# Redesigning a minibinder against 4a-hydroxytetrahydrobiopterin dehydratase

The binder covered a surface of 4a-hydroxytetrahydrobiopterin dehydratase, from Bathycoccaceae, that ran from a helix end and loop early in the chain to a later helix and the C-terminal tail. Exposed backbone lay there among nonpolar and charged side chains. All structures and effects on binding described here were computed, not measured, and may be mistaken.

Target sequence: MDEKSSCEGACSRDTPRLSESSIEEGLRQRPLWRRTADGRAISRAFTSKNWSAAMEFLNAVSVVAEREGHHPDVAIKNYRDVEVVIATHAIGGLSRFDFILAAKIDAECAATYSPKWARENGLA

Starting binder: SMSPIIAAMLENAAEQESAEDIRLAIRSLENLLRKLPLSPSIARAIRKEIRKLERKLRRLERRQ

Modelled complex:
Amino acid sequence: MDEKSSCEGACSRDTPRLSESSIEEGLRQRPLWRRTADGRAISRAFTSKNWSAAMEFLNAVSVVAEREGHHPDVAIKNYRDVEVVIATHAIGGLSRFDFILAAKIDAECAATYSPKWARENGLA
Amino acid sequence: SMSPIIAAMLENAAEQESAEDIRLAIRSLENLLRKLPLSPSIARAIRKEIRKLERKLRRLERRQ
């Protein structure tokens, strides 16, 4: 049977937790993402060029999240500091769906970065 | 010089085997070209990897 690439509806309490080694590999493959301090989520954060760029990025994230049936926590702080946090809340931790969503966000949601932030953070 | 993040993205893109993962990798690399002020040499490296991935994708889709 083919392995699902999205949460059909919502991830459930029966969703398997990833092993520590699988989490480490998922993060290795996705260097824009980091594990949160409590270890239960992954996050990506950056400073966008301006408010409009932050909103454009998050609107693109919204389209992907709705299609995939998996919704991150999102924030804009200081008018252009963007954060996206992905977890499988039903299990209080990380599942393969969190990493699938991260990969699709990276591919389908292009960020317009602050040039200063990009330089300081190893992207330019 | 190439940043460690961009280098890791190129290495990971090269590792992808499925058509879906290759498509995601190509799109992620294209975003770098569109959105970052990359040196000509780094941009060339990214374009070279995209071309390799596009060839790999065509081979996979022809065999499907």
């Amino acid at each position: 049977m083919d392995e699902k690439s999205s949460c059909e509806g919502a991830c459930s309490r029966d969703t398997p937790r990833l092993s520590e080694s699988s989490i480490e590999e998922g993060l290795r493959q996705r260097p824009l993402w980091r594990r949160t301090a409590d270890g239960r989520a992954i996050s990506r954060a950056f400073t966008s060029k301006n408010w409009s760029a932050a909103m454009e990025f998050l609107n693109a994230v919204s389209v992907v999240a709705e299609r995939e049936g998996h919704h991150p926590d999102v924030a804009i702080k200081n008018y252009r500091d963007v954060e996206v946090v992905i977890a499988t809340h039903a299990i209080g931790g990380l599942s393969r769906f969190d990493f699938i969503l991260a990969a699709k966000i990276d591919a389908e949601c292009a960020a317009t970065y602050s040039p200063k932030w990009a330089r300081e953070n190893g992207l330019a | 010089s190439m940043s460690p993040i961009i280098a890791a993205m190129l290495e990971n893109a090269a590792e992808q085997e499925s058509a879906e993962d290759i498509r995601l990798a190509i799109r992620s690399l294209e975003n770098l070209l569109r959105k970052l002020p990359l040196s000509p040499s780094i941009a060339r490296a990214i374009r070279k990897e995209i071309r390799k991935l596009e060839r790999k994708l065509r081979r996979l889709e022809r065999r499907q």

The 64-residue binder had three helices and met the target mainly with the first two. Each candidate carried changes to the best binder so far, called the template, and was compared with it.

## Candidate 1: L36V

Binder Leu36, in the loop after helix 2, rested against target Tyr113 and Leu123. Shortening it to valine had a positive predicted effect, and L36V entered the template. Valine kept both partners. Elsewhere, binder Glu20 gained contacts with target Lys4 and Ser5, while binder Ile5 lost target Pro31 and Leu123. The smaller side chain may have let the binder settle differently.

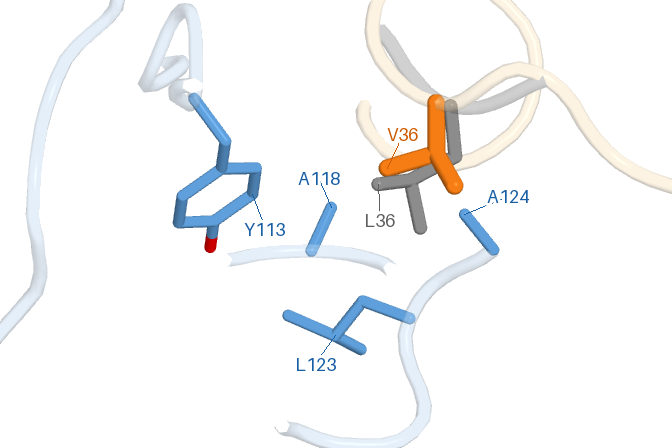
L36V beside target Tyr113, Leu123 and Ala124, with the old side chain in gray, the new one in orange and target residues in blue. Throughout, dashed lines are the polar contacts of just the one model drawn; a bond that most other predictions lack is treated as absent in the text.

## Candidate 2: S18E and R27S

Binder Ser18, in the loop before helix 2, had no stable target contact, while Arg27 in that helix lay against target Ala107. The candidate came out far behind in the prediction and was dropped. No reliable bound arrangement emerged. Serine favors helices less than arginine does but often caps their starts, so either change might have unsettled helix 2.

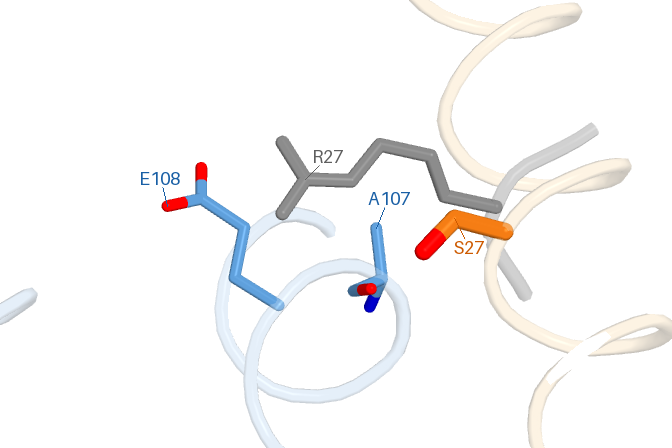
R27S, superimposed on the template's pose, near target Ala107 and Glu108.

## Candidate 3: E20D and K35Y

Both changes lay in helix 2. Binder Glu20 touched target Lys4, hydrogen-bonded to Ser5 and formed a salt bridge with Lys104. Binder Lys35 lay across target Ala110, Ala111 and Thr112, hydrogen-bonding to the last.

The predicted effect was strongly negative, and neither change was kept. The shorter Asp20 held no lasting contact, Tyr35 touched only target Ala110, and binder Asn31 lost its packing there. Both ends of the helix had lost polar contacts, so this candidate alone could not show which mattered.

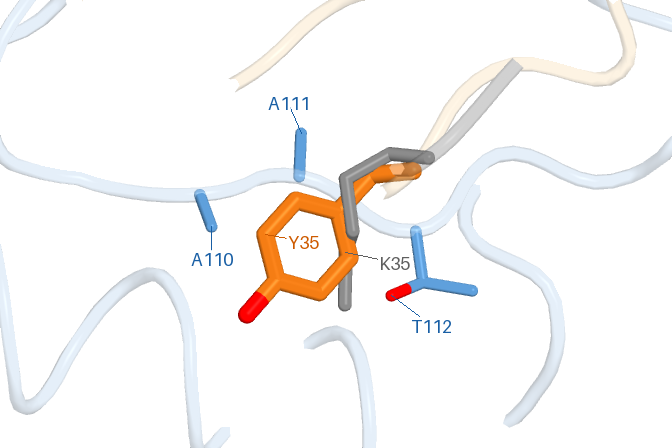
K35Y beside target Ala110, Ala111 and Thr112.

## Candidate 4: S3P and S28T

Binder Ser3, just before helix 1, touched target Gly122 and hydrogen-bonded to its backbone. Binder Ser28, in helix 2, bonded to the backbone of target Ala107. The pair scored above the template in the prediction, and both changes were carried forward.

Pro3 lay along target Gly122, Leu123 and Ala124, while binder Ile5 regained target Pro31 and formed a backbone hydrogen bond with Gly122. Thr28 kept the serine's bond and added packing against target Asp106. A stiffer N-terminus, threonine's extra methyl group, or both could have been responsible.

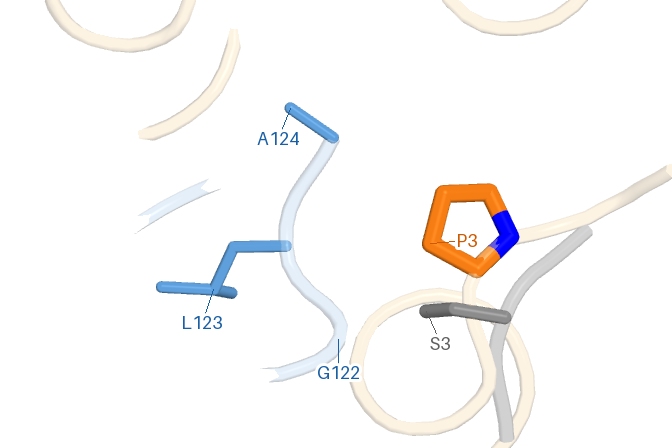
S3P beside target Gly122, Leu123 and Ala124.

## Candidate 5: I5L

Near the start of helix 1, binder Ile5 touched target Pro31, Gly122 and Leu123. Its isomer leucine came out level in the prediction, so the template stood. Leu5 also reached target Leu32, and binder Ile6 gained a backbone bond to target Gly122. However, binder Met9 traded target Pro31 for Leu32, and binder Asn12 lost its bond to target Gln29. Gains and losses apparently cancelled.

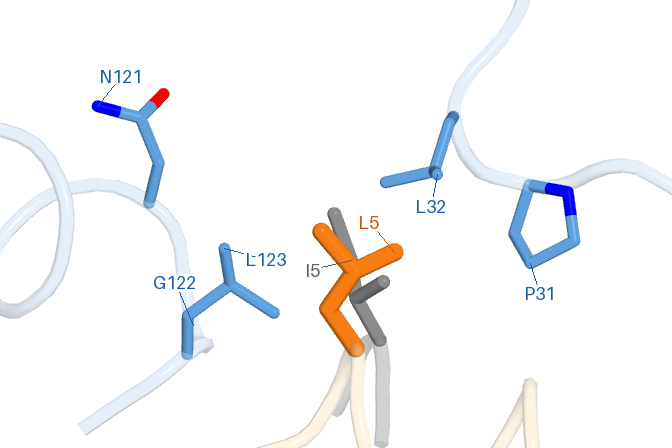
I5L among target Pro31, Leu32, Gly122 and Leu123.

## Candidate 6: A8L

Binder Ala8, in helix 1, sat against target Pro31. Enlarging it to leucine had a neutral predicted effect and was not adopted. Leu8 touched the same proline and nothing more, suggesting that the extra carbons found little to cover.

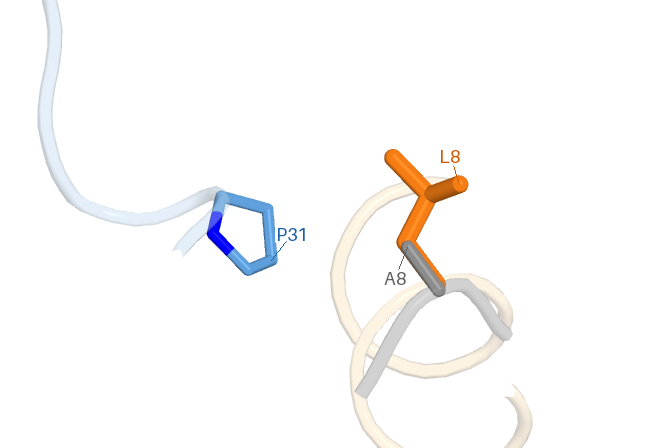
A8L beside target Pro31.

## Candidate 7: I5L and N12A

The change at binder Ile5, beside target Pro31, Gly122 and Leu123, now came with another in helix 1. Binder Asn12 hydrogen-bonded to target Arg28 and to the backbone of Gln29. This candidate came out ahead in the prediction and became the template.

Leu5 again reached target Leu32, and Ala12 nestled against target Gln29 and Pro31. Because I5L alone had been neutral, N12A made the difference, at least alongside Leu5. An amide must shed water to enter an interface, and the asparagine's hydrogen bonds may not have repaid that cost.

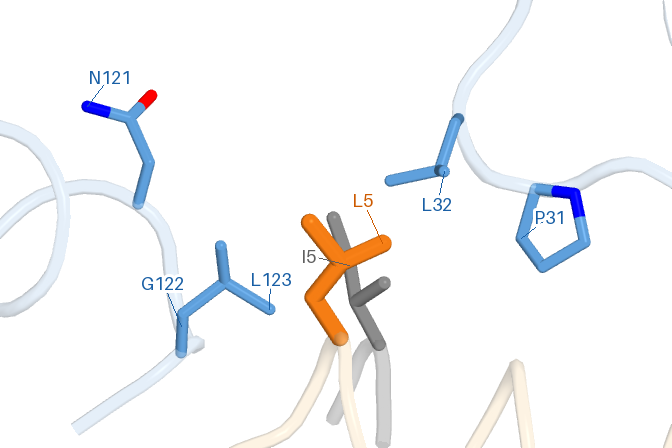
I5L, as modelled in this candidate, among target Pro31, Leu32, Gly122 and Leu123.

## Candidate 8: A19V and L24M

In helix 2, binder Ala19 made no regular target contact, and Leu24 lay against target Lys104 and Ala107. The prediction placed the candidate even with the template, which was retained. Val19 stayed clear of the target. Met24 additionally reached target Ala103, while binder Glu20 lost its salt bridge. A flexible nonpolar chain seemed an adequate substitute for leucine.

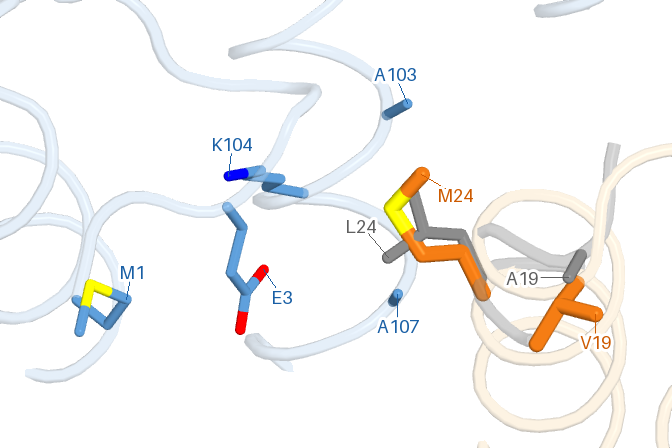
L24M and A19V, with target Ala103, Lys104 and Ala107.

## Candidate 9: E20D and R27E

Binder Glu20 engaged target Lys4, Ser5 and Lys104, and binder Arg27 touched target Ala107. The predicted effect was negligible, and the changes were set aside.

Asp20 again lost its contacts, Glu27 still touched target Ala107, and binder Glu15 and Gln16 gained hydrogen bonds to target Gln29. Tolerance of the charge reversal suggested that position 27 contributed mainly its carbon stem. Tolerance of Asp20 shifted suspicion for candidate 3 toward K35Y.

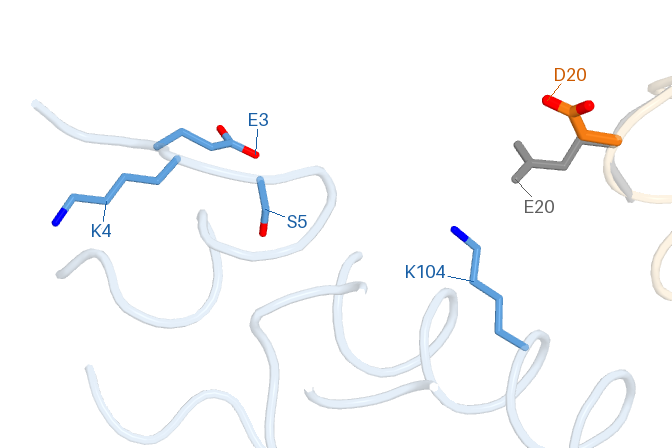
E20D near target Lys4, Ser5 and Lys104.

## Candidate 10: R27L and V36I

Binder Arg27 rested on target Ala107, and binder Val36 on target Tyr113. With both changed, the candidate scored neither above nor below the template in the prediction and was not kept. Leu27 preserved the alanine contact, again implying that charge mattered little there. Ile36 added target Leu123 without evident benefit.

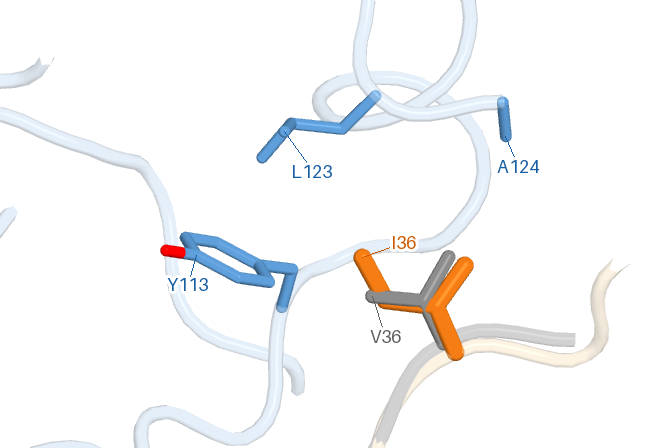
V36I beside target Tyr113, Leu123 and Ala124.

## Candidate 11: E11R and I42T

Neither binder Glu11 in helix 1 nor Ile42 in helix 3 had a persistent target contact. Changing them made no appreciable predicted difference, and the template stayed. The new residues also remained off the interface, which probably explained the indifference.

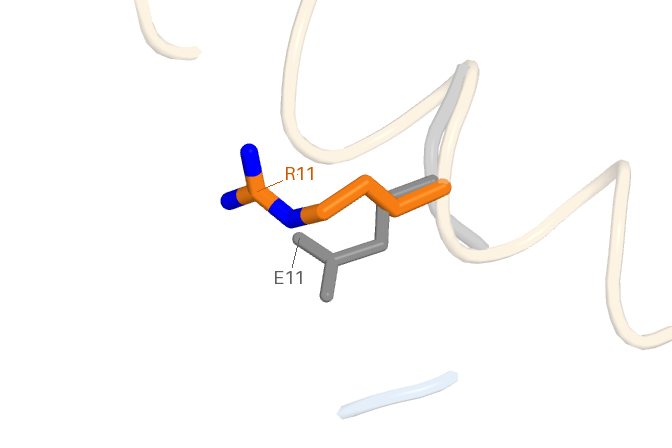
E11R, with no target residue near enough to be drawn.

## Candidate 12: L5Y and L32V

Binder Leu5 fitted among target Pro31, Leu32, Gly122 and Leu123, while the binder's own Leu32, in helix 2, only grazed target Leu123. The predicted effect was negative, and the pair was discarded.

Tyr5 hydrogen-bonded to target Arg34 but left Pro31, and binder Ile6, Met9 and Ala12 each lost a contact. Val32 had no stable target partner. The rigid ring may have dislodged helix 1, although valine could also have disturbed helix 2.

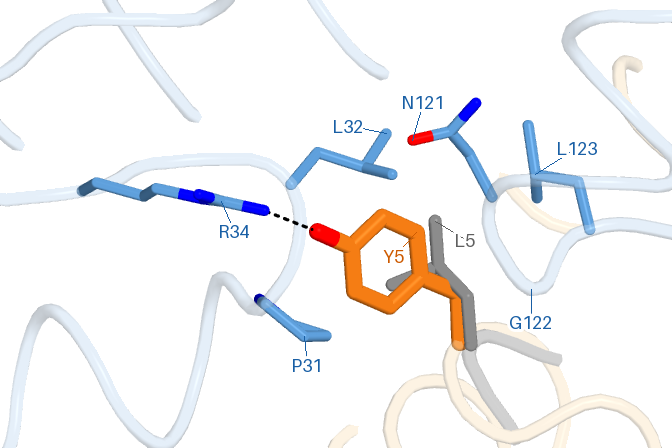
L5Y among target Pro31, Leu32, Arg34, Gly122 and Leu123.

## Candidate 13: P3L and E20Y

Binder Pro3 lay along target Gly122, Leu123 and Ala124, and binder Glu20 reached target Lys4, Ser5 and Lys104. The candidate scored below the template in the prediction and went no further.

Leu3 kept proline's partners, but binder Pro4 lost target Gly122. Tyr20 packed and hydrogen-bonded only with target Lys104, which binder Leu24 no longer touched. Since Asp20 had been tolerated, tyrosine's bulk or the loss of proline's rigidity seemed likelier causes than the missing glutamate contacts.

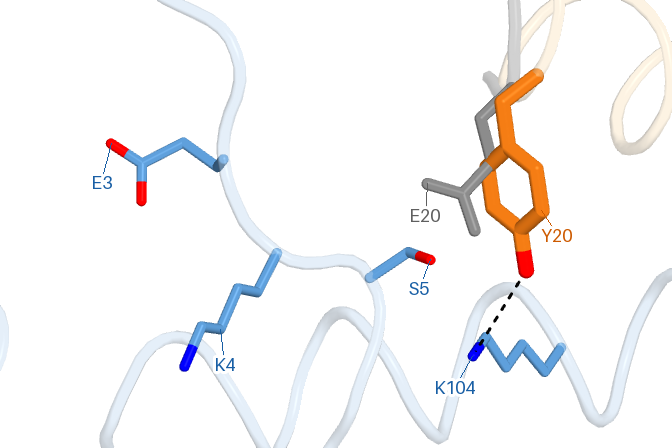
E20Y near target Lys4, Ser5 and Lys104.

## Candidate 14: L5H and E61V

Binder Leu5 bridged target Pro31 and Leu32 to Gly122 and Leu123, whereas binder Glu61 in helix 3 lay off the interface. This pair came out behind in the prediction, leaving the template in place.

His5 bonded to the backbone of target Asn121 and kept Gly122 and Leu123, but lost Pro31 and Leu32. Val61 found no target partner. A ring at position 5 may again have fitted poorly, though an effect of E61V on the fold was not excluded.

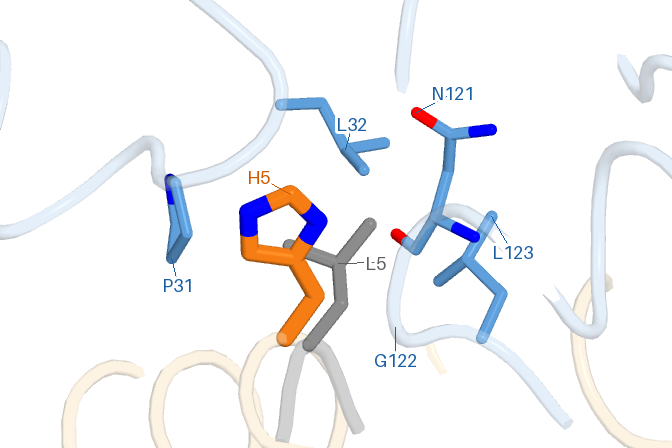
L5H among target Pro31, Leu32, Asn121, Gly122 and Leu123.

## Candidate 15: L5R and Q16S

Binder Leu5, wedged between the target's Pro31 loop and its tail, became arginine. Binder Gln16, a loop residue that skimmed target Gln29, became serine. The predicted effect was roughly neutral, and neither was adopted.

Ser16 remained marginal. Like histidine, Arg5 bonded to target Asn121 and lost Pro31 and Leu32, and it also approached the like-charged Arg34. Those lost contacts alone therefore could not explain the results with rings. Arginine's flexibility may have compensated, as may new contacts elsewhere, including a salt bridge from binder Asp21 to target Arg30.

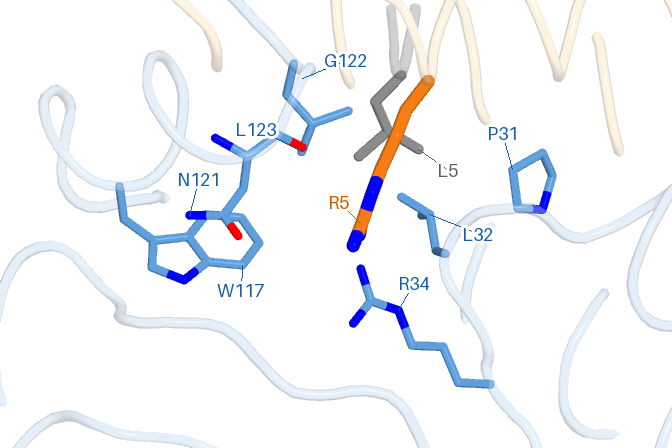
L5R among target Pro31, Leu32, Arg34, Asn121 and Leu123.

## Candidate 16: A19Y and E20D

At the start of helix 2, binder Ala19 had no lasting partner, and Glu20 contacted target Lys4, Ser5 and Lys104. Candidate and template tied in the prediction, so nothing was carried forward. Tyr19 stayed off the target, Asp20 merely brushed target Ser5, and binder Leu24 gained target Ala103. The glutamate's contacts again looked dispensable, perhaps because water competed for them.

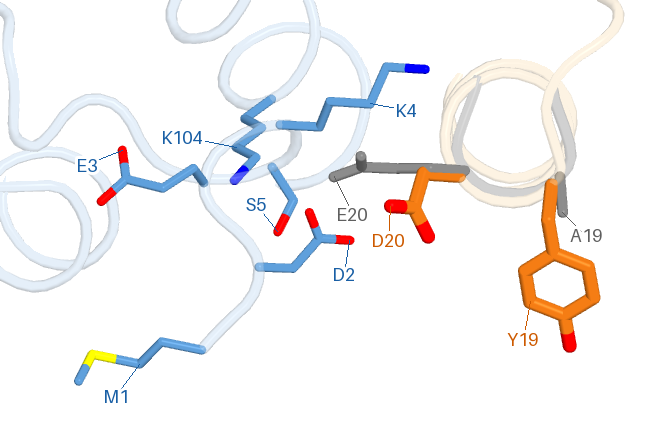
E20D and A19Y near target Lys4, Ser5 and Lys104.

## Candidate 17: L24W and T28Y

One turn apart in helix 2, binder Leu24 touched target Lys104 and Ala107, while binder Thr28 touched target Asp106 and bonded to the Ala107 backbone. The candidate scored far below the template in the prediction and was rejected. It could not be placed on the target with confidence. The closely apposed helices probably lacked room for two large rings, though either alone might have been too much.

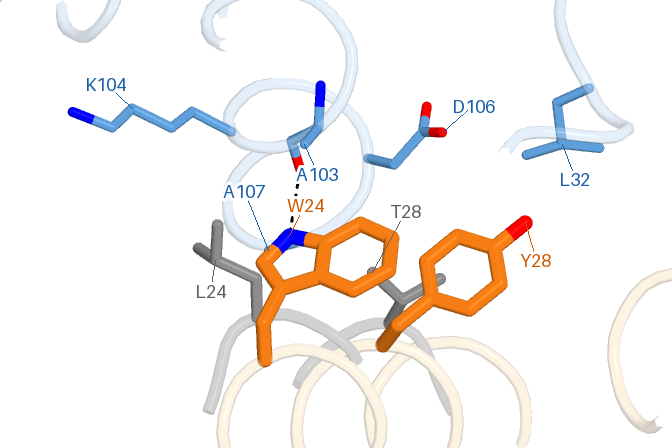
L24W and T28Y near target Ala103, Lys104, Asp106 and Ala107.

## Candidate 18: A12G and L38I

Binder Ala12 sat against target Gln29 and Pro31, and binder Leu38, in the loop before helix 3, made glancing contact with target Leu123. The predicted effect was minimal, and the template was kept. Gly12 only skirted target Arg28 and Gln29, and Ile38 remained peripheral, while a few contacts appeared elsewhere. The earlier gain at position 12 thus probably owed more to removing asparagine than to alanine's packing.

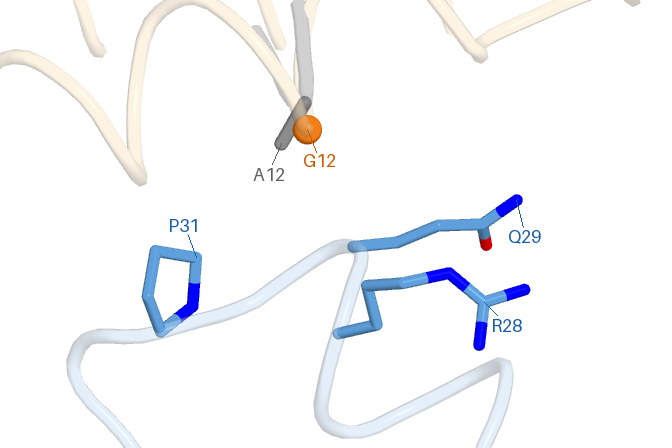
A12G beside target Arg28, Gln29 and Pro31.

## The resulting design

Candidate 7 was the best design overall, carrying S3P, I5L, N12A, S28T and L36V. It came out far ahead of the starting binder in the prediction, with a confidently modelled interface.

Final binder: SMPPLIAAMLEAAAEQESAEDIRLAIRTLENLLRKVPLSPSIARAIRKEIRKLERKLRRLERRQ

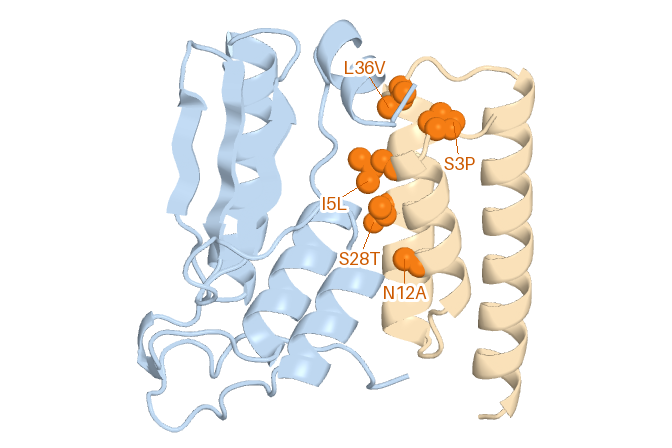
The final complex, with the target in pale blue, the binder in pale orange and side chains that differ from the start as orange spheres.

## What the target wanted from a binder

The predictions favored compact, mostly nonpolar side chains where helix 1 met target Pro31, Leu32 and the tail. That meant proline at binder position 3, leucine or isoleucine at 5, and a very small residue at 12. Binder Ala8 and Met9 completed the patch, and backbone hydrogen bonds tied positions 5 and 6 to target Gly122.

Along target Lys104 to Tyr113, they favored leucine or methionine at binder position 24, a small hydroxyl-bearing residue at 28, and valine or isoleucine at 36. Binder Asn31, never varied, bonded to the target backbone, and Lys35, bonded to target Thr112, appeared worth preserving. Position 27 accepted long side chains of differing charge, and the salt bridge from position 20 seemed optional.

The main things to avoid were aromatic rings at binder positions 5, 20, 24, 28 and 35, and the pairing of S18E with R27S. Each of these predicted setbacks involved two changes, so blame on any single residue remained an inference.